# Meeting a Phenylalanine Loop and an Arginine Pocket: A Minibinder on a SixA-Family Phosphatase

Let's begin with a phenylalanine. It sits on a loop of our target, a SixA phosphatase family protein from Geodermatophilaceae, and three different side chains of the starting binder rest against it. The sequence we use may be only one domain of the full protein.

Target sequence: MPTLILLRHAKTEPDAVDDWHRELTDRGRAQAHSIGARIAAIRDGARCTVMVSTALRAAQTWEEIAPALDPGVEVLELPSLYVFDERDVLRQIQERGGEAQTLVVIGHNPGISNLARLLIGEDLPDDGSVVKYGALRTCRAAALRVDGPWADLEEGRCTLRALLSPAVD

Starting binder sequence: SKLEKLLERLDKKFPGDRLIAIAKQIIFNFLEDEDPTEENYEKLYKKVEKYVEEILAIKDPKEREKKKEELVMFLWHNVDV

The two are predicted to dock like this:
């Protein structure tokens, strides 16, 4: 069964020239570095594709994660992931998931969080999961088990495997 | 919070509206994740209040929908999500 990892980018500085160019703080880079090991453990050497928003904060999040996963991952840098709507994120996964056994998506709220909720469906755990409320905090991820091919991914086709948090806030 | 109550006025008036739901989620991220200063909170509040009052006052459904989109796009670009 493939695994989908839906990751919100790490912590950013409060001020930027514009939203596209918001940069990670030093703390955000530390968050991203620490989440890399957790993602690598879930991947466990499986064929891996990373889909990352081209917003600078998402690209920088990937930059910090990459040493934990390289070599041997396919990386897709996608302007089409700079979106708030979970259905746009879902479309990208359906189109580009291919043969990945672990698919990592680095993007933005509310889309990332809402997509996790949509894919798990009505049996979403009630045990304090932030996915239920649609608000993953920075550098947190939902790891989902996927039932079926990426192209057929839809509402209710996943189960929650794990919630991943960075070692530092 | 005052911001959340402000968006609840829209939610009560337009139940099930997707754009309003998105706006509420962005505001939730602002409050829970950015830990805003009092100054930054009030700055955002004034802008959102203006959008909310305009949306509630517009009678034409097409113009009202456009204003909701403007609120979401404003929040999307001004809150780190």
């Amino acid at each position: 069964m493939p695994t989908l990892i839906l990751l919100r980018h790490a912590k950013t500085e409060p001020d930027a020239v514009d939203d596209w160019h918001r940069e990670l703080t030093d703390r955000g880079r530390a968050q991203a570095h620490s989440i890399g090991a957790r993602i690598a453990a879930i991947r466990d050497g499986a064929r891996c594709t990373v889909m990352v928003s081209t917003a600078l904060r998402a690209a920088q999040t990937w930059e910090e994660i990459a040493p934990a996963l390289d070599p041997g991952v396919e990386v897709l840098e996608l302007p089409s992931l700079y979106v708030f709507d979970e259905r746009d994120v879902l479309r990208q996964i359906q189109e580009r998931g291919g043969e990945a056994q672990t698919l990592v998506v680095i993007g933005h709220n509310p889309g990332i969080s809402n997509l996790a909720r949509l894919l798990i469906g009505e049996d979403l755990p009630d045990d304090g999961s932030v996915v239920k409320y649609g608000a993953l905090r920075t550098c947190r991820a939902a790891a989902l088990r996927v039932d079926g091919p990426w192209a057929d991914l839809e509402e209710g086709r996943c189960t929650l495997r794990a919630l991943l948090s960075p070692a530092v806030d | 919070s005052k911001l959340e109550k402000l968006l609840e006025r829209l939610d009560k008036k337009f139940p099930g509206d997707r754009l309003i739901a998105i706006a509420k989620q962005i505001i939730f991220n602002f409050l829970e994740d950015e830990d805003p200063t009092e100054e930054n909170y009030e700055k955002l509040y004034k802008k959102v209040e203006k959008y909310v009052e305009e949306i509630l006052a517009i009678k034409d459904p097409k113009e009202r929908e456009k204003k909701k989109e403007e609120l979401v796009m404003f929040l999307w670009h001004n809150v780190d999500v």

That phenylalanine is Phe84 of the target. Tyr82 and Val83 come just before it, and the charged residues Asp85, Glu86 and Arg87 just after. A second region gathers the target's arginines, Arg8, Arg22 and Arg57, near Thr12. Between them lie His108, Asn109 and Pro110.

The binder is an 81-residue minibinder. Its helix 2 carries Arg18, Ile22, Gln25, Asn29, Glu32 and Asp33 across the site. Its helix 4 brings Val72 and Trp76 to Phe84, and the tail after that helix places Asp80 among the arginines.

The structures here are computed, and so are the outcomes: a model's estimate of binding may not match what an experiment would find. Each trial is compared with the template, meaning the best design so far.

## The Phe84 loop and the arginine pocket

Trial 1 is Trp76Phe, on binder helix 4. The calculation disfavors it strongly, and the template keeps Trp76. Before the mutation, Trp76 packs against Tyr82, Val83, Phe84 and His108 of the target. Afterwards, Phe76 touches the same four residues. The one listed loss is elsewhere, where binder Phe28 no longer packs on target Ala135. The smaller ring may fill the space less well, but the contacts alone don't account for so large a drop.

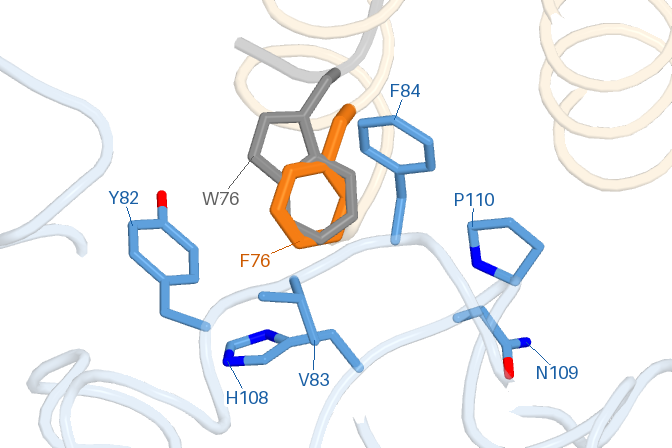
Trial 1, Trp76Phe, with the old side chain in gray, the new one in orange, and target residues including Tyr82, Val83, Phe84 and His108 in blue. In every panel, a dashed line is a polar contact in that particular model; the text follows the consensus of the predictions, so the two can differ.

Trial 2 is Asp80Trp, in the binder's tail. Predicted binding is weaker, so Asp80 stays. Asp80 makes a salt bridge with target Arg57, hydrogen-bonds to Thr12, packs on Thr12 and Arg22, and uses its backbone to hydrogen-bond to Arg8. Trp80 keeps only packing on Arg22. Binder Trp76 gains a hydrogen bond to the backbone of target Asn109, while binder Asn29 and Val81 each lose one to that same residue. The likely reason for the drop is charge: tryptophan is large but neutral, and it cannot pair with Arg57.

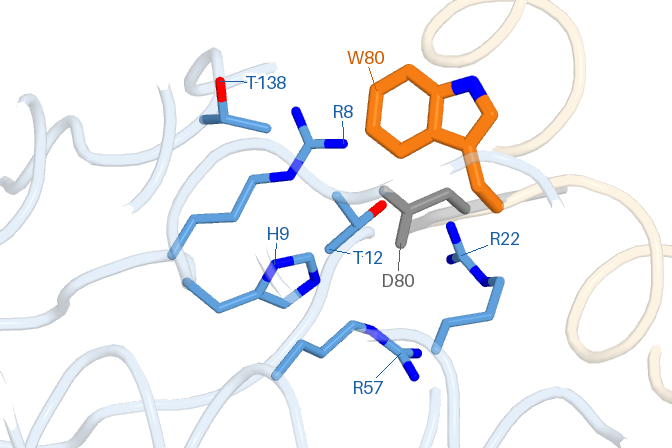
Trial 2, Asp80Trp, near target residues Arg8, Thr12, Arg22 and Arg57.

Trial 3 is Ile22Glu, on helix 2, and it is predicted to be very harmful. The template is unchanged. Ile22 packs on target Phe84. With Glu22, the model no longer settles on a dependable placement for the binder, so there are no new contacts to read. A plausible reason is polarity, since a charged side chain is a poor substitute for a greasy one against an aromatic ring.

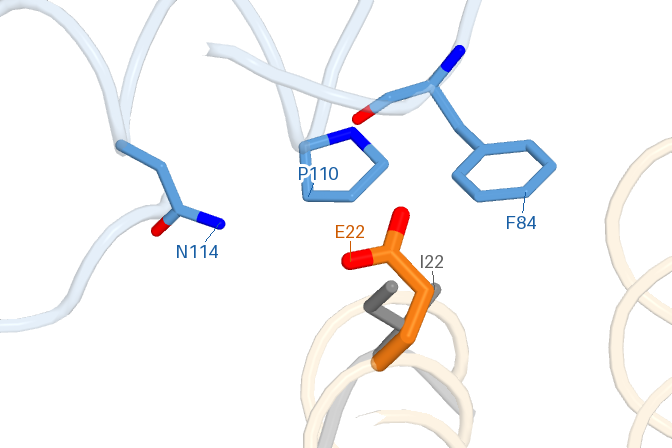
Trial 3, Ile22Glu, laid onto the earlier design's pose, with target Phe84, Pro110 and Asn114.

## Charged partners along helix 2

Trial 4 is Glu32Lys. It makes a much poorer predicted binder, and Glu32 is retained. Glu32 forms a salt bridge with target Arg137 and also hydrogen-bonds to it through its own backbone. The lysine variant has no reliable modelled pose. The mutation turns a negative charge positive opposite an arginine, so attraction probably becomes repulsion.

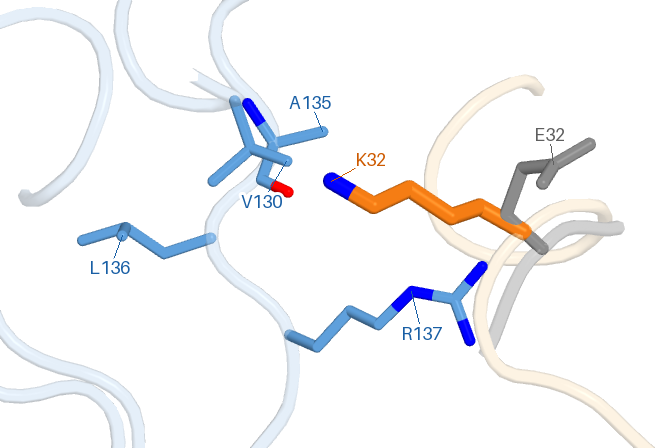
Trial 4, Glu32Lys, laid onto the earlier design's pose, with target Arg137 and its neighbors.

Trial 5 is Asp33Asn, one residue along. This one is predicted to diminish binding, and the template stands. Asp33 holds a salt bridge with target Arg8. Asn33 is almost the same size but uncharged, and it packs on Arg137 instead. Nearby, binder Gln25 loses its packing on Pro110, Phe28 its packing on Ala135, and Asn29 its hydrogen bond to Asn109, while Trp76 gains one to the backbone of Asn109. Losing the charge is the simplest explanation.

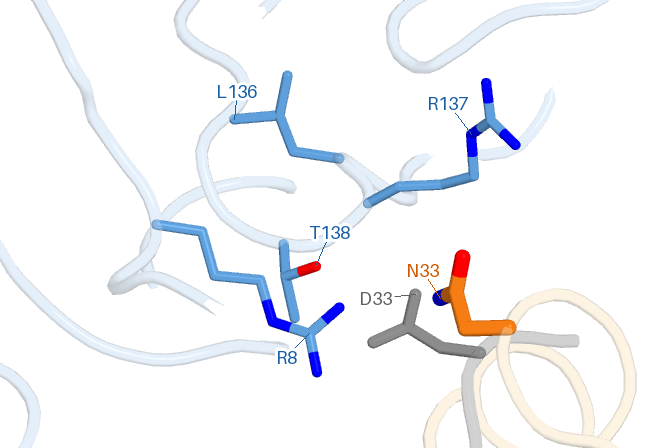
Trial 5, Asp33Asn, near target Arg8 and Arg137.

Trial 6 is Arg18Lys, at the other end of the helix's contact surface. Predicted binding is far weaker, and Arg18 remains. Arg18 makes salt bridges with target Asp85 and Glu86, despite having the like-charged Arg87 close by. Lys18 carries the same positive charge, yet it holds no steady contact with the target. Binder Phe28 and Asn29 also lose their contacts with Ala135 and Asn109. Positive charge alone, it seems, is not enough here; arginine's larger, multi-pronged head group may be better at holding two acids.

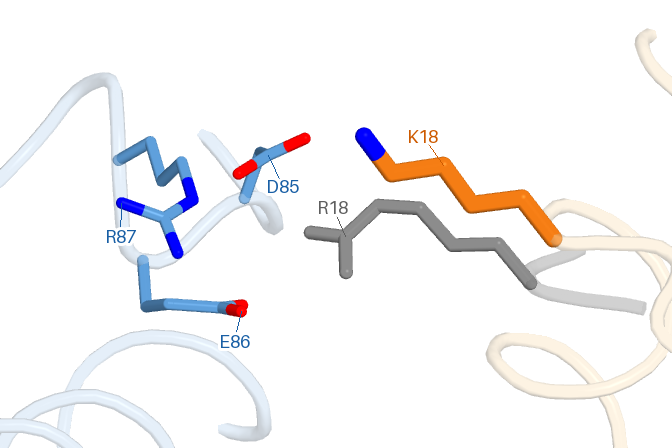
Trial 6, Arg18Lys, beside target Asp85, Glu86 and Arg87.

## The greasy contact with Phe84

Trial 7 is Ile22Met. The calculation favors it, and Met22 enters the template. Where Ile22 packs on target Phe84 alone, Met22 packs on Phe84, Asp85 and Pro110. Binder Trp76 also gains a hydrogen bond to the backbone of Asn109. Methionine is nonpolar like isoleucine but longer and unbranched, which may be what lets it reach more of the surface.

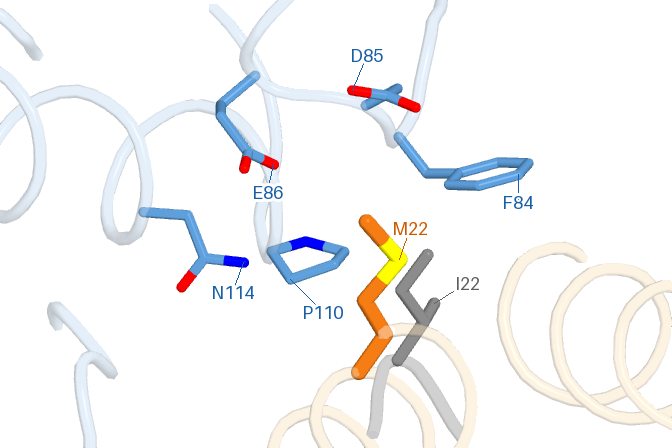
Trial 7, Ile22Met, with target Phe84, Asp85 and Pro110.

Trial 8 is Trp76Phe, now made alongside Met22. It is a better predicted binder than the template, so Phe76 is carried forward with Met22. The ring still packs on Tyr82, Val83, Phe84 and His108 of the target, though the hydrogen bond from Trp76 to the backbone of Asn109 is gone. The same mutation fared badly beside Ile22, so its effect depends on its neighbor at position 22. Perhaps the smaller ring suits the longer methionine, but the contacts don't show why.

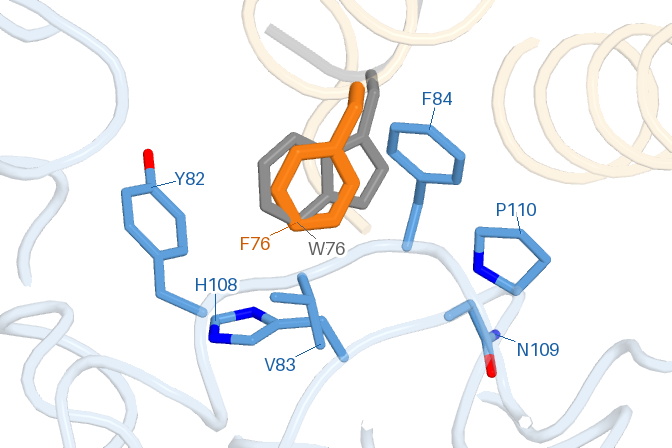
Trial 8, Trp76Phe in the Met22 template, with target Tyr82, Val83, Phe84 and His108.

Trial 9 is Phe76Leu. The calculation disfavors it by a wide margin, and Phe76 stays. Of the four target residues that Phe76 touches, Leu76 keeps only Phe84. Some contacts appear elsewhere: binder Asp33 reaches Lys11 through its backbone and packs on Arg137, and Val81 packs on Phe84. Others vanish, including the Arg18 salt bridge with Glu86. Leucine is greasy too, but it is smaller and has no aromatic ring, which probably leaves this surface poorly covered.

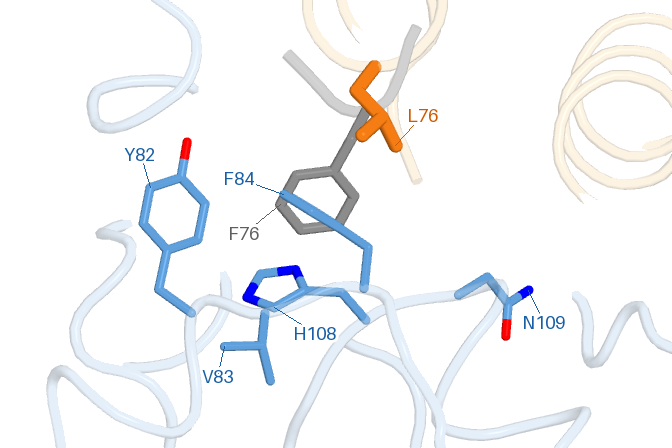
Trial 9, Phe76Leu, with target Tyr82, Val83, Phe84 and His108.

## Around the arginines and Asn109

Trial 10 is Asp80Leu. It is predicted to be very harmful, and Asp80 is kept. In this template Asp80 still has its salt bridge with target Arg57 and its contacts with Arg8, Thr12 and Arg22, and it tolerates the like charge of Asp19 nearby. Leu80 leaves the model without a trustworthy pose. A neutral, greasy side chain offers these arginines no opposite charge, which likely explains much of the loss.

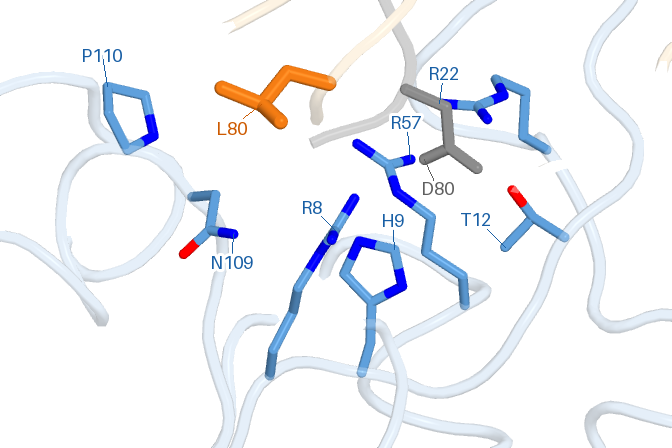
Trial 10, Asp80Leu, near target Arg8, Thr12, Arg22 and Arg57.

Trial 11 is Asn29Glu, in the middle of helix 2. The result is a poorer predicted binder, and Asn29 stays. Asn29 only grazes the target here, around Arg8, Asn109 and the stretch from Gly134 to Leu136. Glu29 looks busier: it forms a salt bridge with Arg8, and it both hydrogen-bonds to and packs on Asn109. Meanwhile, the backbone of binder Asp80 loses its hydrogen bond to Arg8. The new contacts may come at the expense of that older one, so a gain in contacts need not mean a gain in predicted binding.

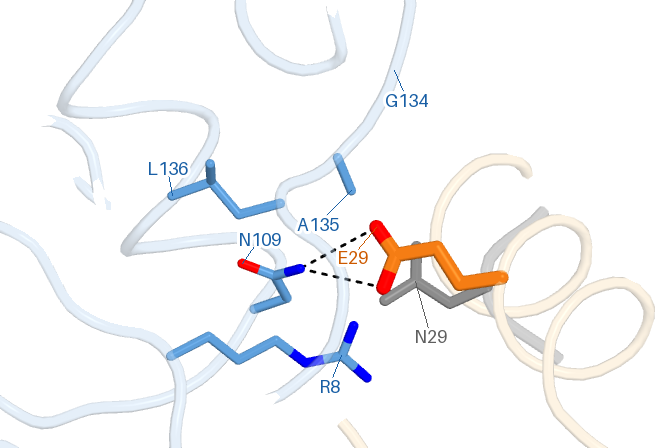
Trial 11, Asn29Glu, with target Arg8, Asn109 and Leu136.

Trial 12 is His77Phe, next door to Phe76. Predicted binding is much weaker, and His77 remains. His77 makes only light contact with Asp19, Arg22 and Tyr82 of the target, and the phenylalanine variant has no dependable pose. Such slight contacts don't explain so large an effect.

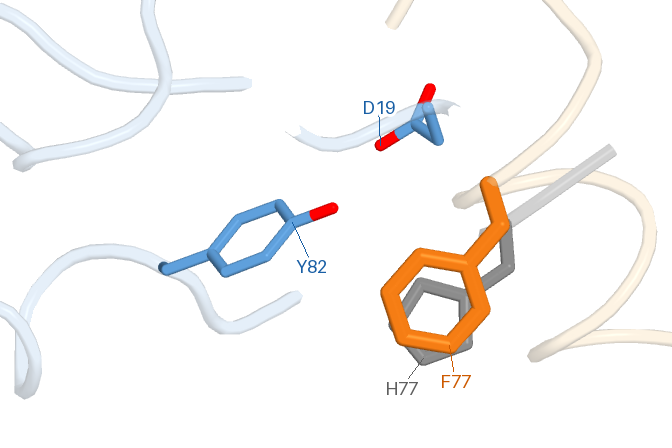
Trial 12, His77Phe, near target Asp19 and Tyr82.

Trial 13 is Val81Gln, at the end of the chain. It is predicted to be harmful, and Val81 is retained. Val81 uses its backbone to hydrogen-bond to target Arg8, His9 and Asn109, and it packs on Asn109. Gln81 keeps every one of these contacts, so they offer no explanation for the weaker prediction.

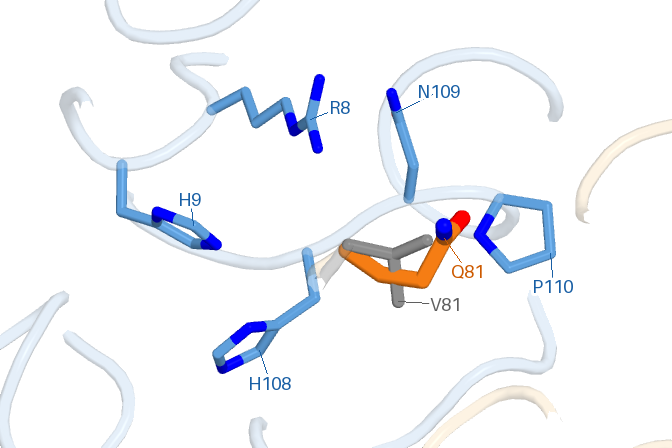
Trial 13, Val81Gln, with target Arg8, His9 and Asn109.

Trial 14 is Asn78Ile, on helix 4. The calculation strongly disfavors it, and the template holds. Asn78 merely brushes target Arg22. Ile78 gives no confident placement, and the contacts again leave the reason open.

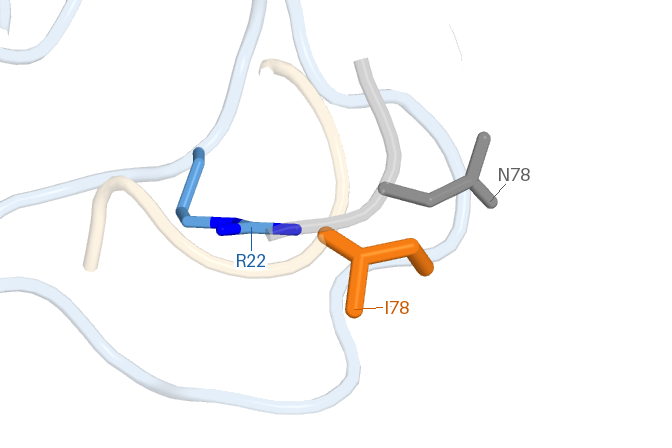
Trial 14, Asn78Ile, near target Arg22.

## Acids, arginines and the aromatic ring

Trial 15 is Arg18Val. It is a far poorer predicted binder, and Arg18 stays in place. Arg18 pairs with Asp85 and Glu86 of the target and packs along Arg87. With Val18, the modelled pose is no longer reliable. Valine is short and uncharged, so it cannot form either salt bridge, which is probably the main cost.

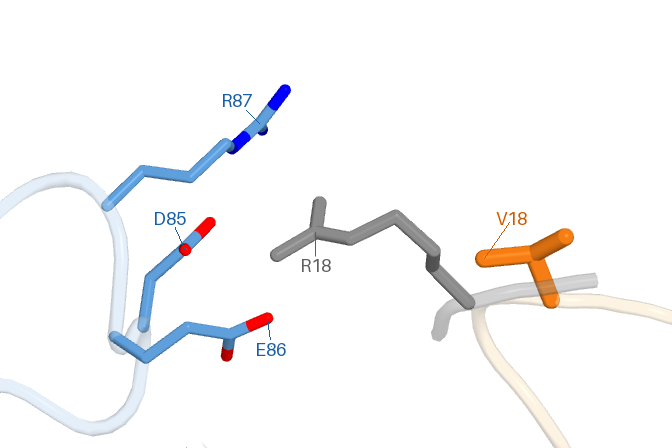
Trial 15, Arg18Val, laid onto the earlier design's pose, with target Asp85, Glu86 and Arg87.

Trial 16 is Asp80Phe. Predicted binding drops sharply, and Asp80 is kept. The contacts at stake are those seen before: the salt bridge with target Arg57, the hydrogen bonds to Arg8 and Thr12, and the packing on Thr12 and Arg22. The model finds no convincing pose for Phe80. As with tryptophan and leucine at this position, the missing negative charge is the likeliest cause.

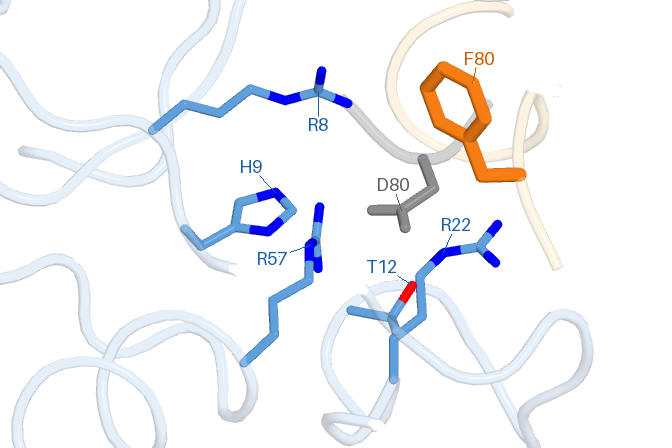
Trial 16, Asp80Phe, laid onto the earlier design's pose, with target Arg8, Thr12, Arg22 and Arg57.

Trial 17 is Met22Phe. It is predicted to boost binding, and Phe22 replaces Met22 in the template. Met22 packs on Phe84, Asp85 and Pro110 of the target; Phe22 keeps the first two and gives up Pro110. The number of residues touched therefore doesn't explain the gain. An aromatic ring set against Phe84 may simply make a better contact.

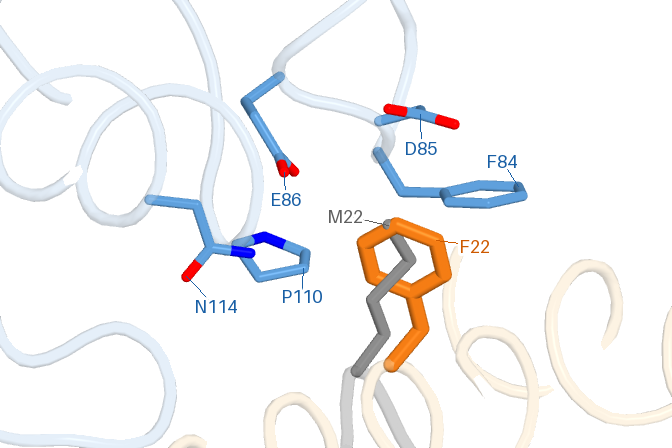
Trial 17, Met22Phe, with target Phe84, Asp85 and Pro110.

## What this target wants from a binder

The last template is the overall best, and it is predicted to bind far better than the starting design. It differs at two positions, with phenylalanine at both 22 and 76.

Final binder sequence: SKLEKLLERLDKKFPGDRLIAFAKQIIFNFLEDEDPTEENYEKLYKKVEKYVEEILAIKDPKEREKKKEELVMFLFHNVDV

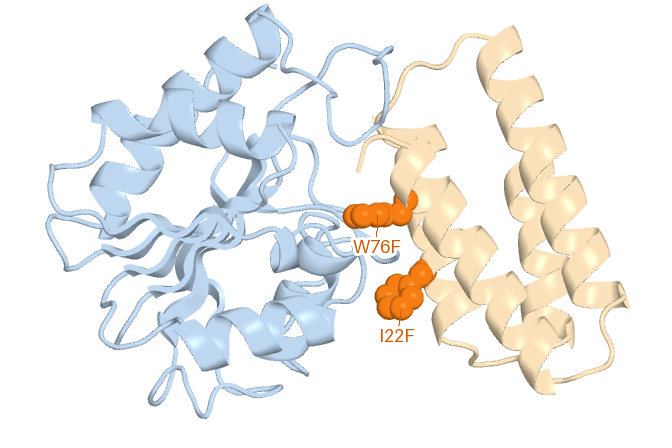
The whole final complex, with the target in pale blue, the binder in pale orange, and the side chains that differ from the start as orange spheres.

What do the predictions favor? Around target Phe84, they favor large nonpolar side chains. At binder position 22, methionine improves on isoleucine and phenylalanine improves on methionine, while glutamate is strongly disfavored. At position 76, an aromatic ring covers Tyr82, Val83, Phe84 and His108, and leucine does not. The choice between tryptophan and phenylalanine there depends on context: phenylalanine loses beside Ile22 and wins beside Met22. Tryptophan was never tried beside Phe22.

Beside that loop, position 18 wants arginine specifically, to hold target Asp85 and Glu86. Lysine and valine both fare far worse.

Facing the target's arginines, the binder needs acids. Asp80 outperforms tryptophan, leucine and phenylalanine, and Asp33 outperforms asparagine. Glu32 is strongly preferred to lysine in the starting design, although in the final model it is Asp33 that pairs with Arg137, as well as with Arg8. More acid is not automatically better, since glutamate at position 29 is disfavored despite its new salt bridge.

Finally, be careful with the quieter positions. Changes at His77, Asn78 and Val81 are all predicted to be harmful, for reasons the contacts don't reveal. For this site, the predictions favor aromatic side chains on Phe84, arginine for its neighboring acids, aspartate among the arginines, and restraint where a residue seems to be doing very little.